# Reading a nanobody interface on a bacterial proteinase inhibitor

The target was an intracellular proteinase inhibitor from Bacillaceae, possibly one domain of the full protein, and the binder was a 116-residue nanobody. Every structure and binding effect described here was computed, not measured. Residues are numbered sequentially along each chain, not by an antibody convention.

Target sequence: MLPLIFSCLFMFSSFSSMTGEILHYLNSGEEATLINETFRVMQVNGENGKYVVTGESRTKNGHFYYVVEDGHNELVSEKQVHTKAVFPSWSTFRLEVNIPERDLPENGAVILYLFERNKEGQIINGLPVKLETIQQS

Starting nanobody: QVQLQESGGGLVQAGGSLRLSCVASGRISSVDAMVWFRQAPGKERKFVAAIYWKFLYYAESVKGRFTISRDNAKNTVHLQMNSLKPEDTAVYYCHSKDLATGAKYWGKGTQVTVSS

Predicted structure:
């Protein structure tokens, strides 16, 4: 397993490493565990529109939201997920995402977006989770 | 091919503002990561800000001063830089990653110089 060595390397440079780790993951492929202040994604399984995502969340207000998109279409409209525990306590989540095969892109990434909203309705504490890359050669 | 072209750099007094633009030729989707990096002479390239779908990320050193945004056309990303400091002096690079293929693109950079 490639450990979070790049996270250790950045620990000497900045306490903003959580944001840096997410961006490093986005820039370096799948080397890092997907985490931020609110979410820890532990497993992403599935293909062809049928996915299961498990992890933990610690929301401030007892819920979080998700959307699934491929960059051109909204594949799953925003849904609210209620949590049993609030910050600082972690609670587990399991999301079943089902997208009809006809709605999937011929080429593209299917991405789950996890996030909270503040009192003003603005998106905060977002974490992107790639569910699948679909490519036809 | 996707090509990225930065503009909007220049010389500005400390405390001033600049607005950088990155125009992409070719298709870029809202889920592609669009990232600004900067490199001071003799230093490593450092992350500045990113926009990814509706998520915005900022380096701690620029939070509250810089704002990244994407135009409605989605082929242009902006970096509004306010309250500029001499330590913001660098070449600013636009970077894109296609999250489906992993393809990476870099612009040629635009110089920002902040005088004290």

In the starting model, the nanobody's CDR2 lay across the target's strands. Its Trp53 and Phe55 shared target Tyr113, Phe115 and Ile123, with Tyr52 and Lys54 alongside, while Tyr57 reached the target's helical Ile22. CDR1 rested against the target loop carrying Asp70 and Gly71. CDR3 touched target Leu26, Gly108, Ile111 and Lys130, and framework Phe47 met target Leu23.

## 1. Y52I/L99M

This pair improved predicted binding and became the running best. In CDR2, Ile52 kept the tyrosine's contact with target Pro128 but traded Tyr113 for Ile22. In CDR3, Met99 retained the packing against target Ile111 and the backbone hydrogen bond to Lys130, and also reached Tyr25. Both side chains plausibly suited these nonpolar surroundings, though neither could be credited separately.

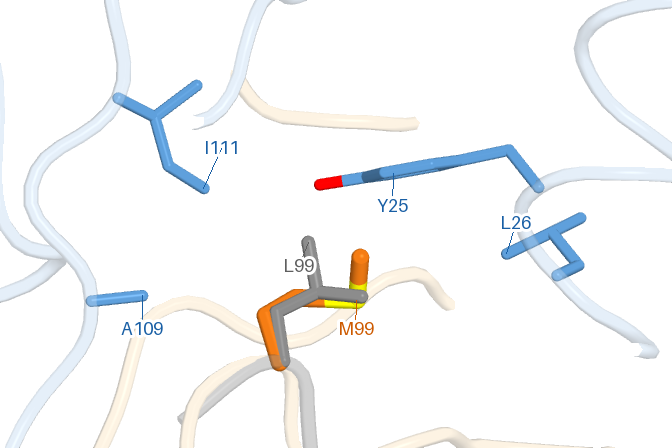
L99M near target Tyr25, Leu26, Ala109 and Ile111, with the old side chain gray, the new one orange and target residues blue. The close-ups each come from a single predicted structure, whose polar contacts are dashed; a bond that most other predictions lack is treated as absent in the text.

## 2. A50P

Predicted affinity was lower with proline at this CDR2 position. Ala50 had only grazed target Leu26, whereas Pro50 packed against Ile22. Elsewhere, binder Ser29 gained a hydrogen bond to target His72, but binder Val31 lost Asp70 and Gly71, and binder Val35 lost Leu26. Proline restricts the backbone and lacks an amide hydrogen, so it may have disturbed the seating of nearby segments.

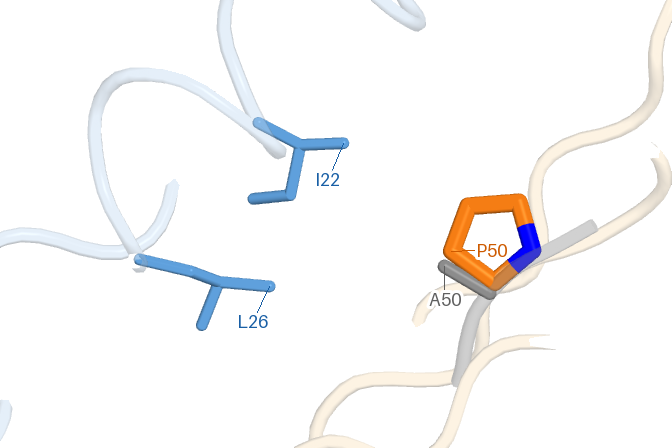
A50P beside target Ile22 and Leu26.

## 3. W53S

Predicted binding was sharply reduced. Trp53 had covered target Val67, Glu69, Tyr113, Phe115 and Ile123 while hydrogen-bonding to Glu69. Serine kept a bond to Glu69 but packed only against Tyr113, and the neighboring binder Phe55 lost target Leu127 and Pro128. Since the hydrogen bond survived, the indole's broad nonpolar face was probably what mattered most.

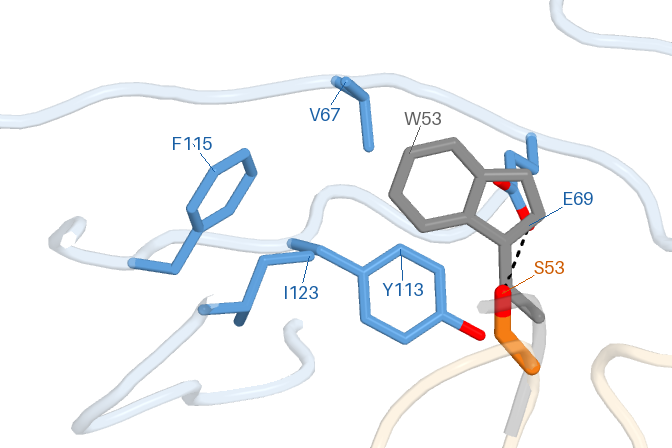
W53S with target Val67, Glu69, Tyr113, Phe115 and Ile123.

## 4. F55G

This mutant ranked far lower than the running best. Phe55 had nestled among target Tyr113, Phe115, Ile123, Gly126, Leu127 and Pro128. With glycine, the complex could not be modelled reliably, leaving no new contacts to inspect. Removing the ring presumably emptied a hydrophobic pocket and loosened CDR2.

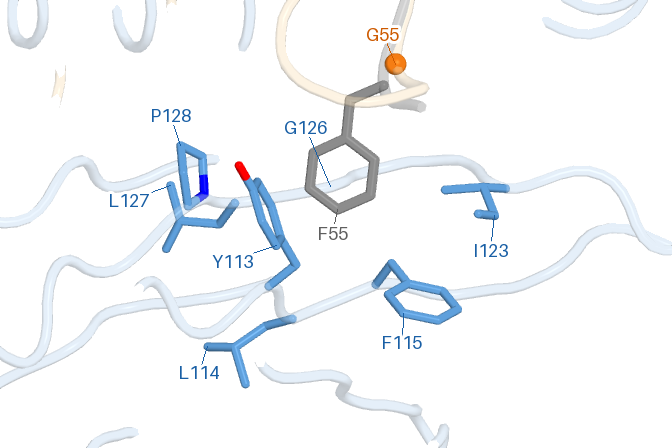
F55G amid target Tyr113, Phe115, Ile123, Gly126, Leu127 and Pro128.

## 5. W53Y/A59L

Together these CDR2 mutations were predicted to impair binding. Tyr53 still lay against target Val67, Glu69 and Tyr113, but lost Phe115, Ile123 and the hydrogen bond to Glu69. Leu59 merely brushed target Thr19, where alanine had made no lasting contact. The smaller ring at 53 was the likelier cause, consistent with the serine result, although it was not tested alone.

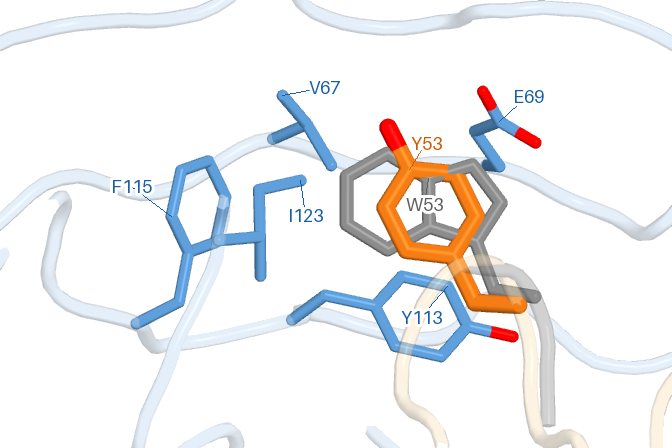
W53Y against target Val67, Glu69, Tyr113, Phe115 and Ile123.

## 6. Y57F/Y58D

The double mutant ranked lower. Phe57 preserved the packing that Tyr57 made in the running best against target Met18 and Ile22, but without a hydroxyl it could not bond to the backbone of Gly126. Asp58 gave up a faint contact with target Thr19. The missing hydrogen bond was a reasonable suspect, but the new charge in CDR2 may also have cost something.

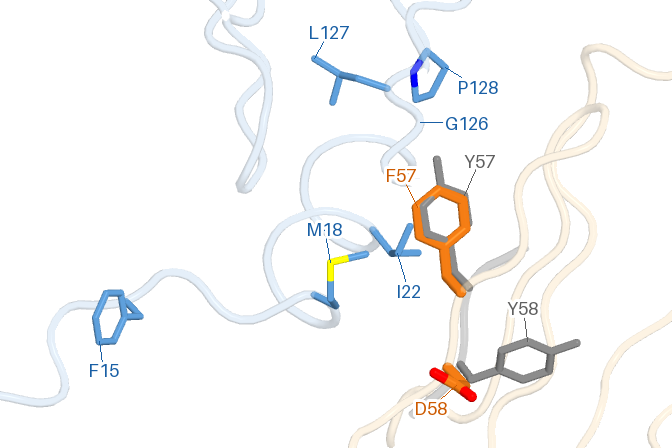
Y57F/Y58D near target Met18, Ile22 and Gly126.

## 7. S30G/I52R/A100I

Predicted affinity fell steeply. Position 30 in CDR1 had no persistent target contact as either residue. Arg52 kept target Pro128 but exchanged Ile22 for Tyr25, while Ile100 in CDR3 kept Gly108 and swapped Ala109 for Thr133 and Gln135. New contacts formed elsewhere with target Tyr25 and Leu26, but binder Val31 lost Asp70, Gly71 and Ile111. A charge in the nonpolar surroundings of position 52 may have been costly, though the three effects could not be separated.

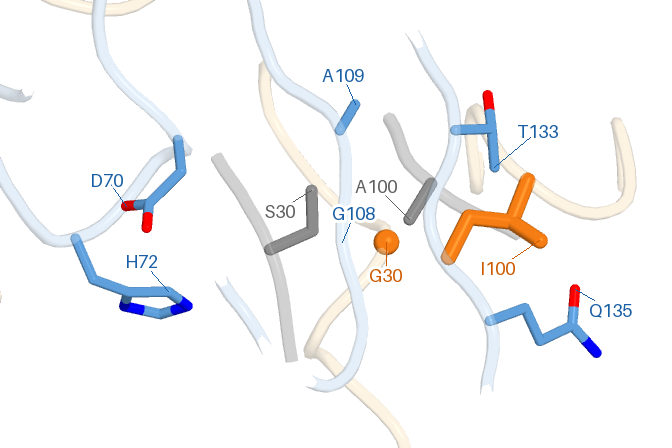
A100I and S30G with target Asp70, His72, Gly108, Ala109, Thr133 and Gln135.

## 8. F55W/Y57F/A100K

This combination greatly reduced predicted binding. No trustworthy binding arrangement emerged, so only the old contacts offered clues. Tryptophan enlarged the ring in the pocket beside target Phe115, Phe57 removed the hydroxyl that bonded to target Gly126, and lysine put a long, charged chain where alanine had fitted against target Gly108 and Ala109. Any of these could have contributed.

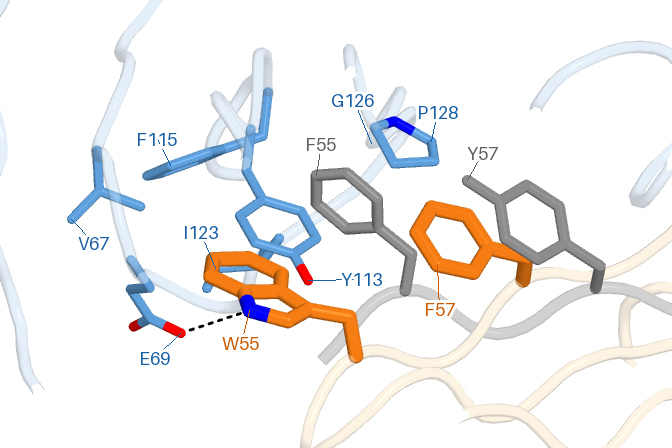
F55W and Y57F with target Tyr113, Phe115, Ile123, Gly126 and Pro128.

## 9. G102D

Predicted affinity was higher, and Asp102 joined Ile52 and Met99 in the running best. Gly102 in CDR3 had made no consistent contact, whereas the aspartate formed a salt bridge with target Lys130. As the only mutation, it earned the credit, most likely by adding a complementary charge without sacrificing existing packing.

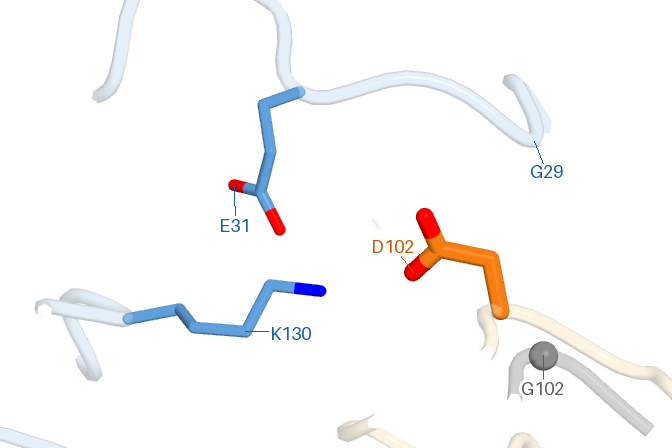
G102D near target Gly29, Glu31 and Lys130.

## 10. F55Y

Tyrosine here was predicted to impair binding severely. Tyr55 kept most of the phenylalanine's neighbors and gained hydrogen bonds to the backbone of target Leu114 and Leu127, but lost Phe115. Burying a hydroxyl costs desolvation and needs room, and the new bonds apparently did not compensate. Alongside the glycine and tryptophan mutants, this suggested a pocket closely matched to phenylalanine.

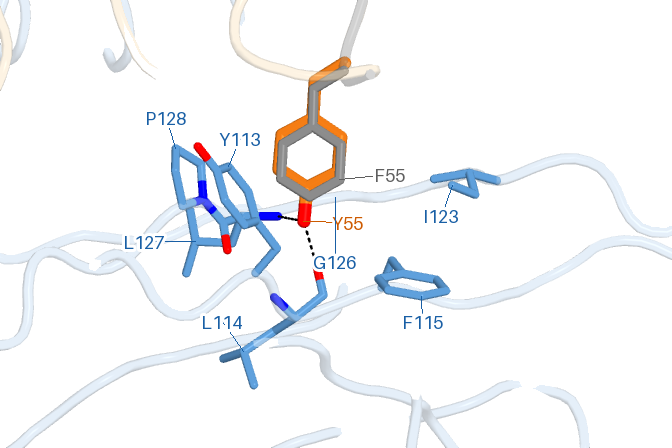
F55Y among target Tyr113, Leu114, Phe115, Ile123, Leu127 and Pro128.

## 11. K104Y

Predicted binding was essentially unchanged, and the mutation was not kept. Lys104 in CDR3 had hydrogen-bonded to the backbone of target Leu26 and Asn27 and leaned on Asn27. Tyr104 only skimmed target Ser28, and the nanobody shifted its position. Those peripheral bonds may have been worth little, or the shift may have offset their loss.

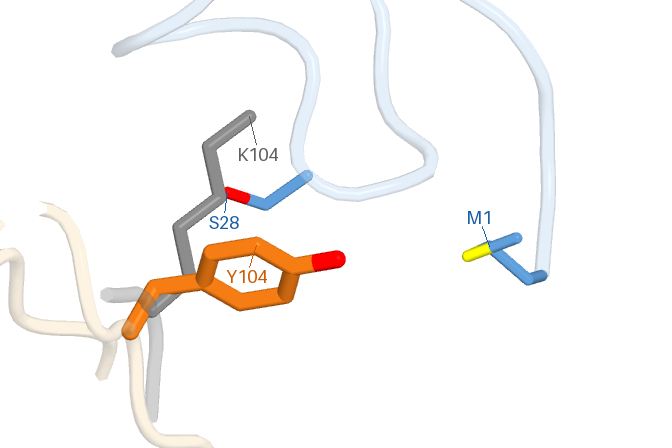
K104Y near target Met1 and Ser28, with the old binder laid onto the new pose.

## 12. S30N/K97L

This mutant ranked about level with the running best, which stayed in place. Ser30 had lightly touched target Glu69 and Gly71, and Asn30 touched only Gly71. In CDR3, Leu97 lost the lysine's hydrogen bond to the backbone of target Tyr25 but still packed against Leu26. Leucine could plausibly stand in for the aliphatic part of lysine.

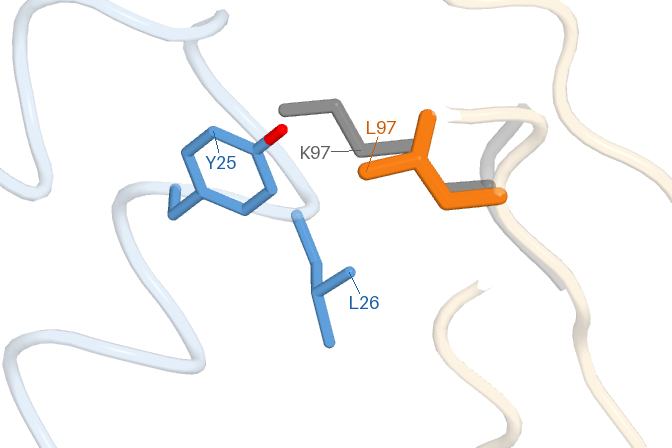
K97L beside target Tyr25 and Leu26.

## 13. V31T/A33V/Y58V

Predicted binding improved, and all three mutations were carried into the running best. Thr31, similar in shape to valine, kept target Asp70, Gly71 and Ile111. Val33 in CDR1 and Val58 in CDR2 remained in marginal contact with target Leu26 and Thr19, respectively. The nanobody shifted, and its Ile52 gained target Tyr113. Better seating may have helped, but the mutated residues' own contacts did not explain the gain.

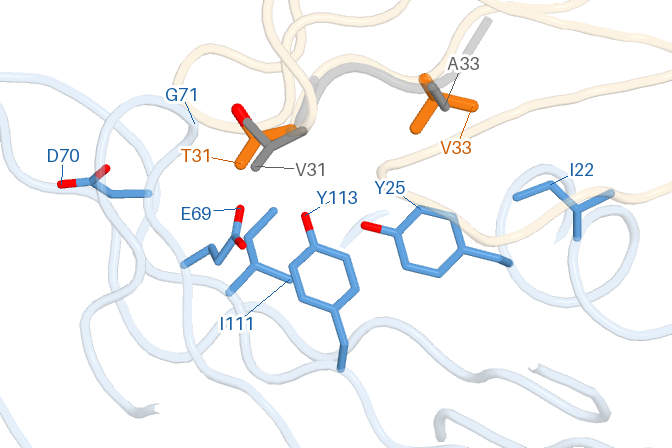
V31T and A33V near target Ile22, Tyr25, Asp70, Gly71 and Ile111.

## 14. Y57K

Lysine lowered predicted affinity. Tyr57 had both packed against target Ile22 and bonded to the Gly126 backbone, while Lys57 did neither and just grazed target Leu34. Together with the Y57F-containing mutants, this suggested that the position benefited from a ring carrying a hydroxyl.

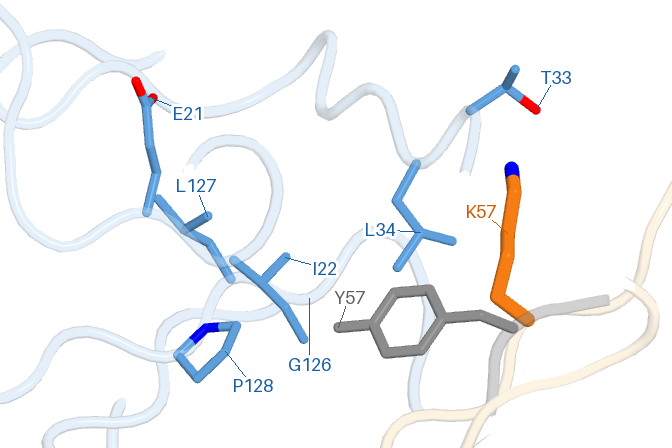
Y57K with target Ile22, Leu34 and Gly126.

## 15. T31I/F55W

The pair ranked far lower, and the running best stood. No dependable model of the complex was obtained. Thr31 had rested on target Asp70, Gly71 and Ile111, and Phe55 had filled its usual pocket. Both replacements added bulk. Tryptophan was the stronger suspect, since both mutants containing it lost a reliable pose, but it was never isolated.

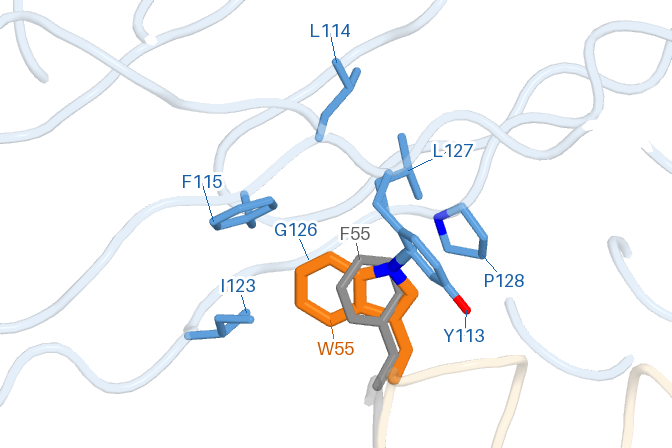
F55W amid target Tyr113, Phe115, Ile123, Gly126, Leu127 and Pro128.

## The final design

The best design was mutant 13, which carried V31T/A33V/Y52I/Y58V/L99M/G102D. It ranked far higher than the starting nanobody, and its interface was predicted with confidence.

Final nanobody: QVQLQESGGGLVQAGGSLRLSCVASGRISSTDVMVWFRQAPGKERKFVAAIIWKFLYVAESVKGRFTISRDNAKNTVHLQMNSLKPEDTAVYYCHSKDMATDAKYWGKGTQVTVSS

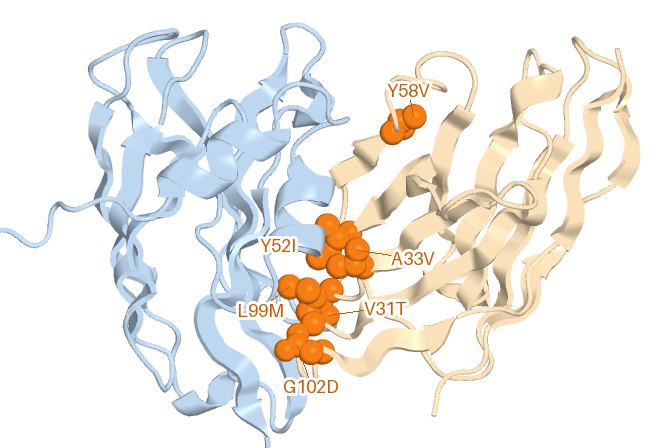
The final complex, with the target pale blue, the binder pale orange and side chains that differ from the start as orange spheres.

## What this target wants from a binder

The predictions favored an aromatic CDR2 core on the target surface around Tyr113, Phe115 and Ile123. Binder position 55 called for phenylalanine, position 53 for tryptophan's broad ring with its bond to target Glu69, and position 57 for tyrosine, linking target Ile22 to the Gly126 backbone.

Around that core, the higher-ranking designs placed isoleucine at 52 against target Pro128, methionine at 99 against Ile111, a small branched residue at 31 against the Asp70–Gly71 loop, and alanine at 100 against Gly108. Aspartate at 102 helped, probably through target Lys130, although that salt bridge was not among the final model's persistent contacts. Binder positions 30, 97 and 104 tolerated some change.

The predictions argued against shrinking the ring at 53, making any of the tested replacements at 55, and introducing proline at 50 or lysine at 57. Arginine at 52 and bulk at 100 were also suspect, though seen only in combinations. Above all, they favored preserving snug nonpolar packing over adding hydrogen bonds within the core.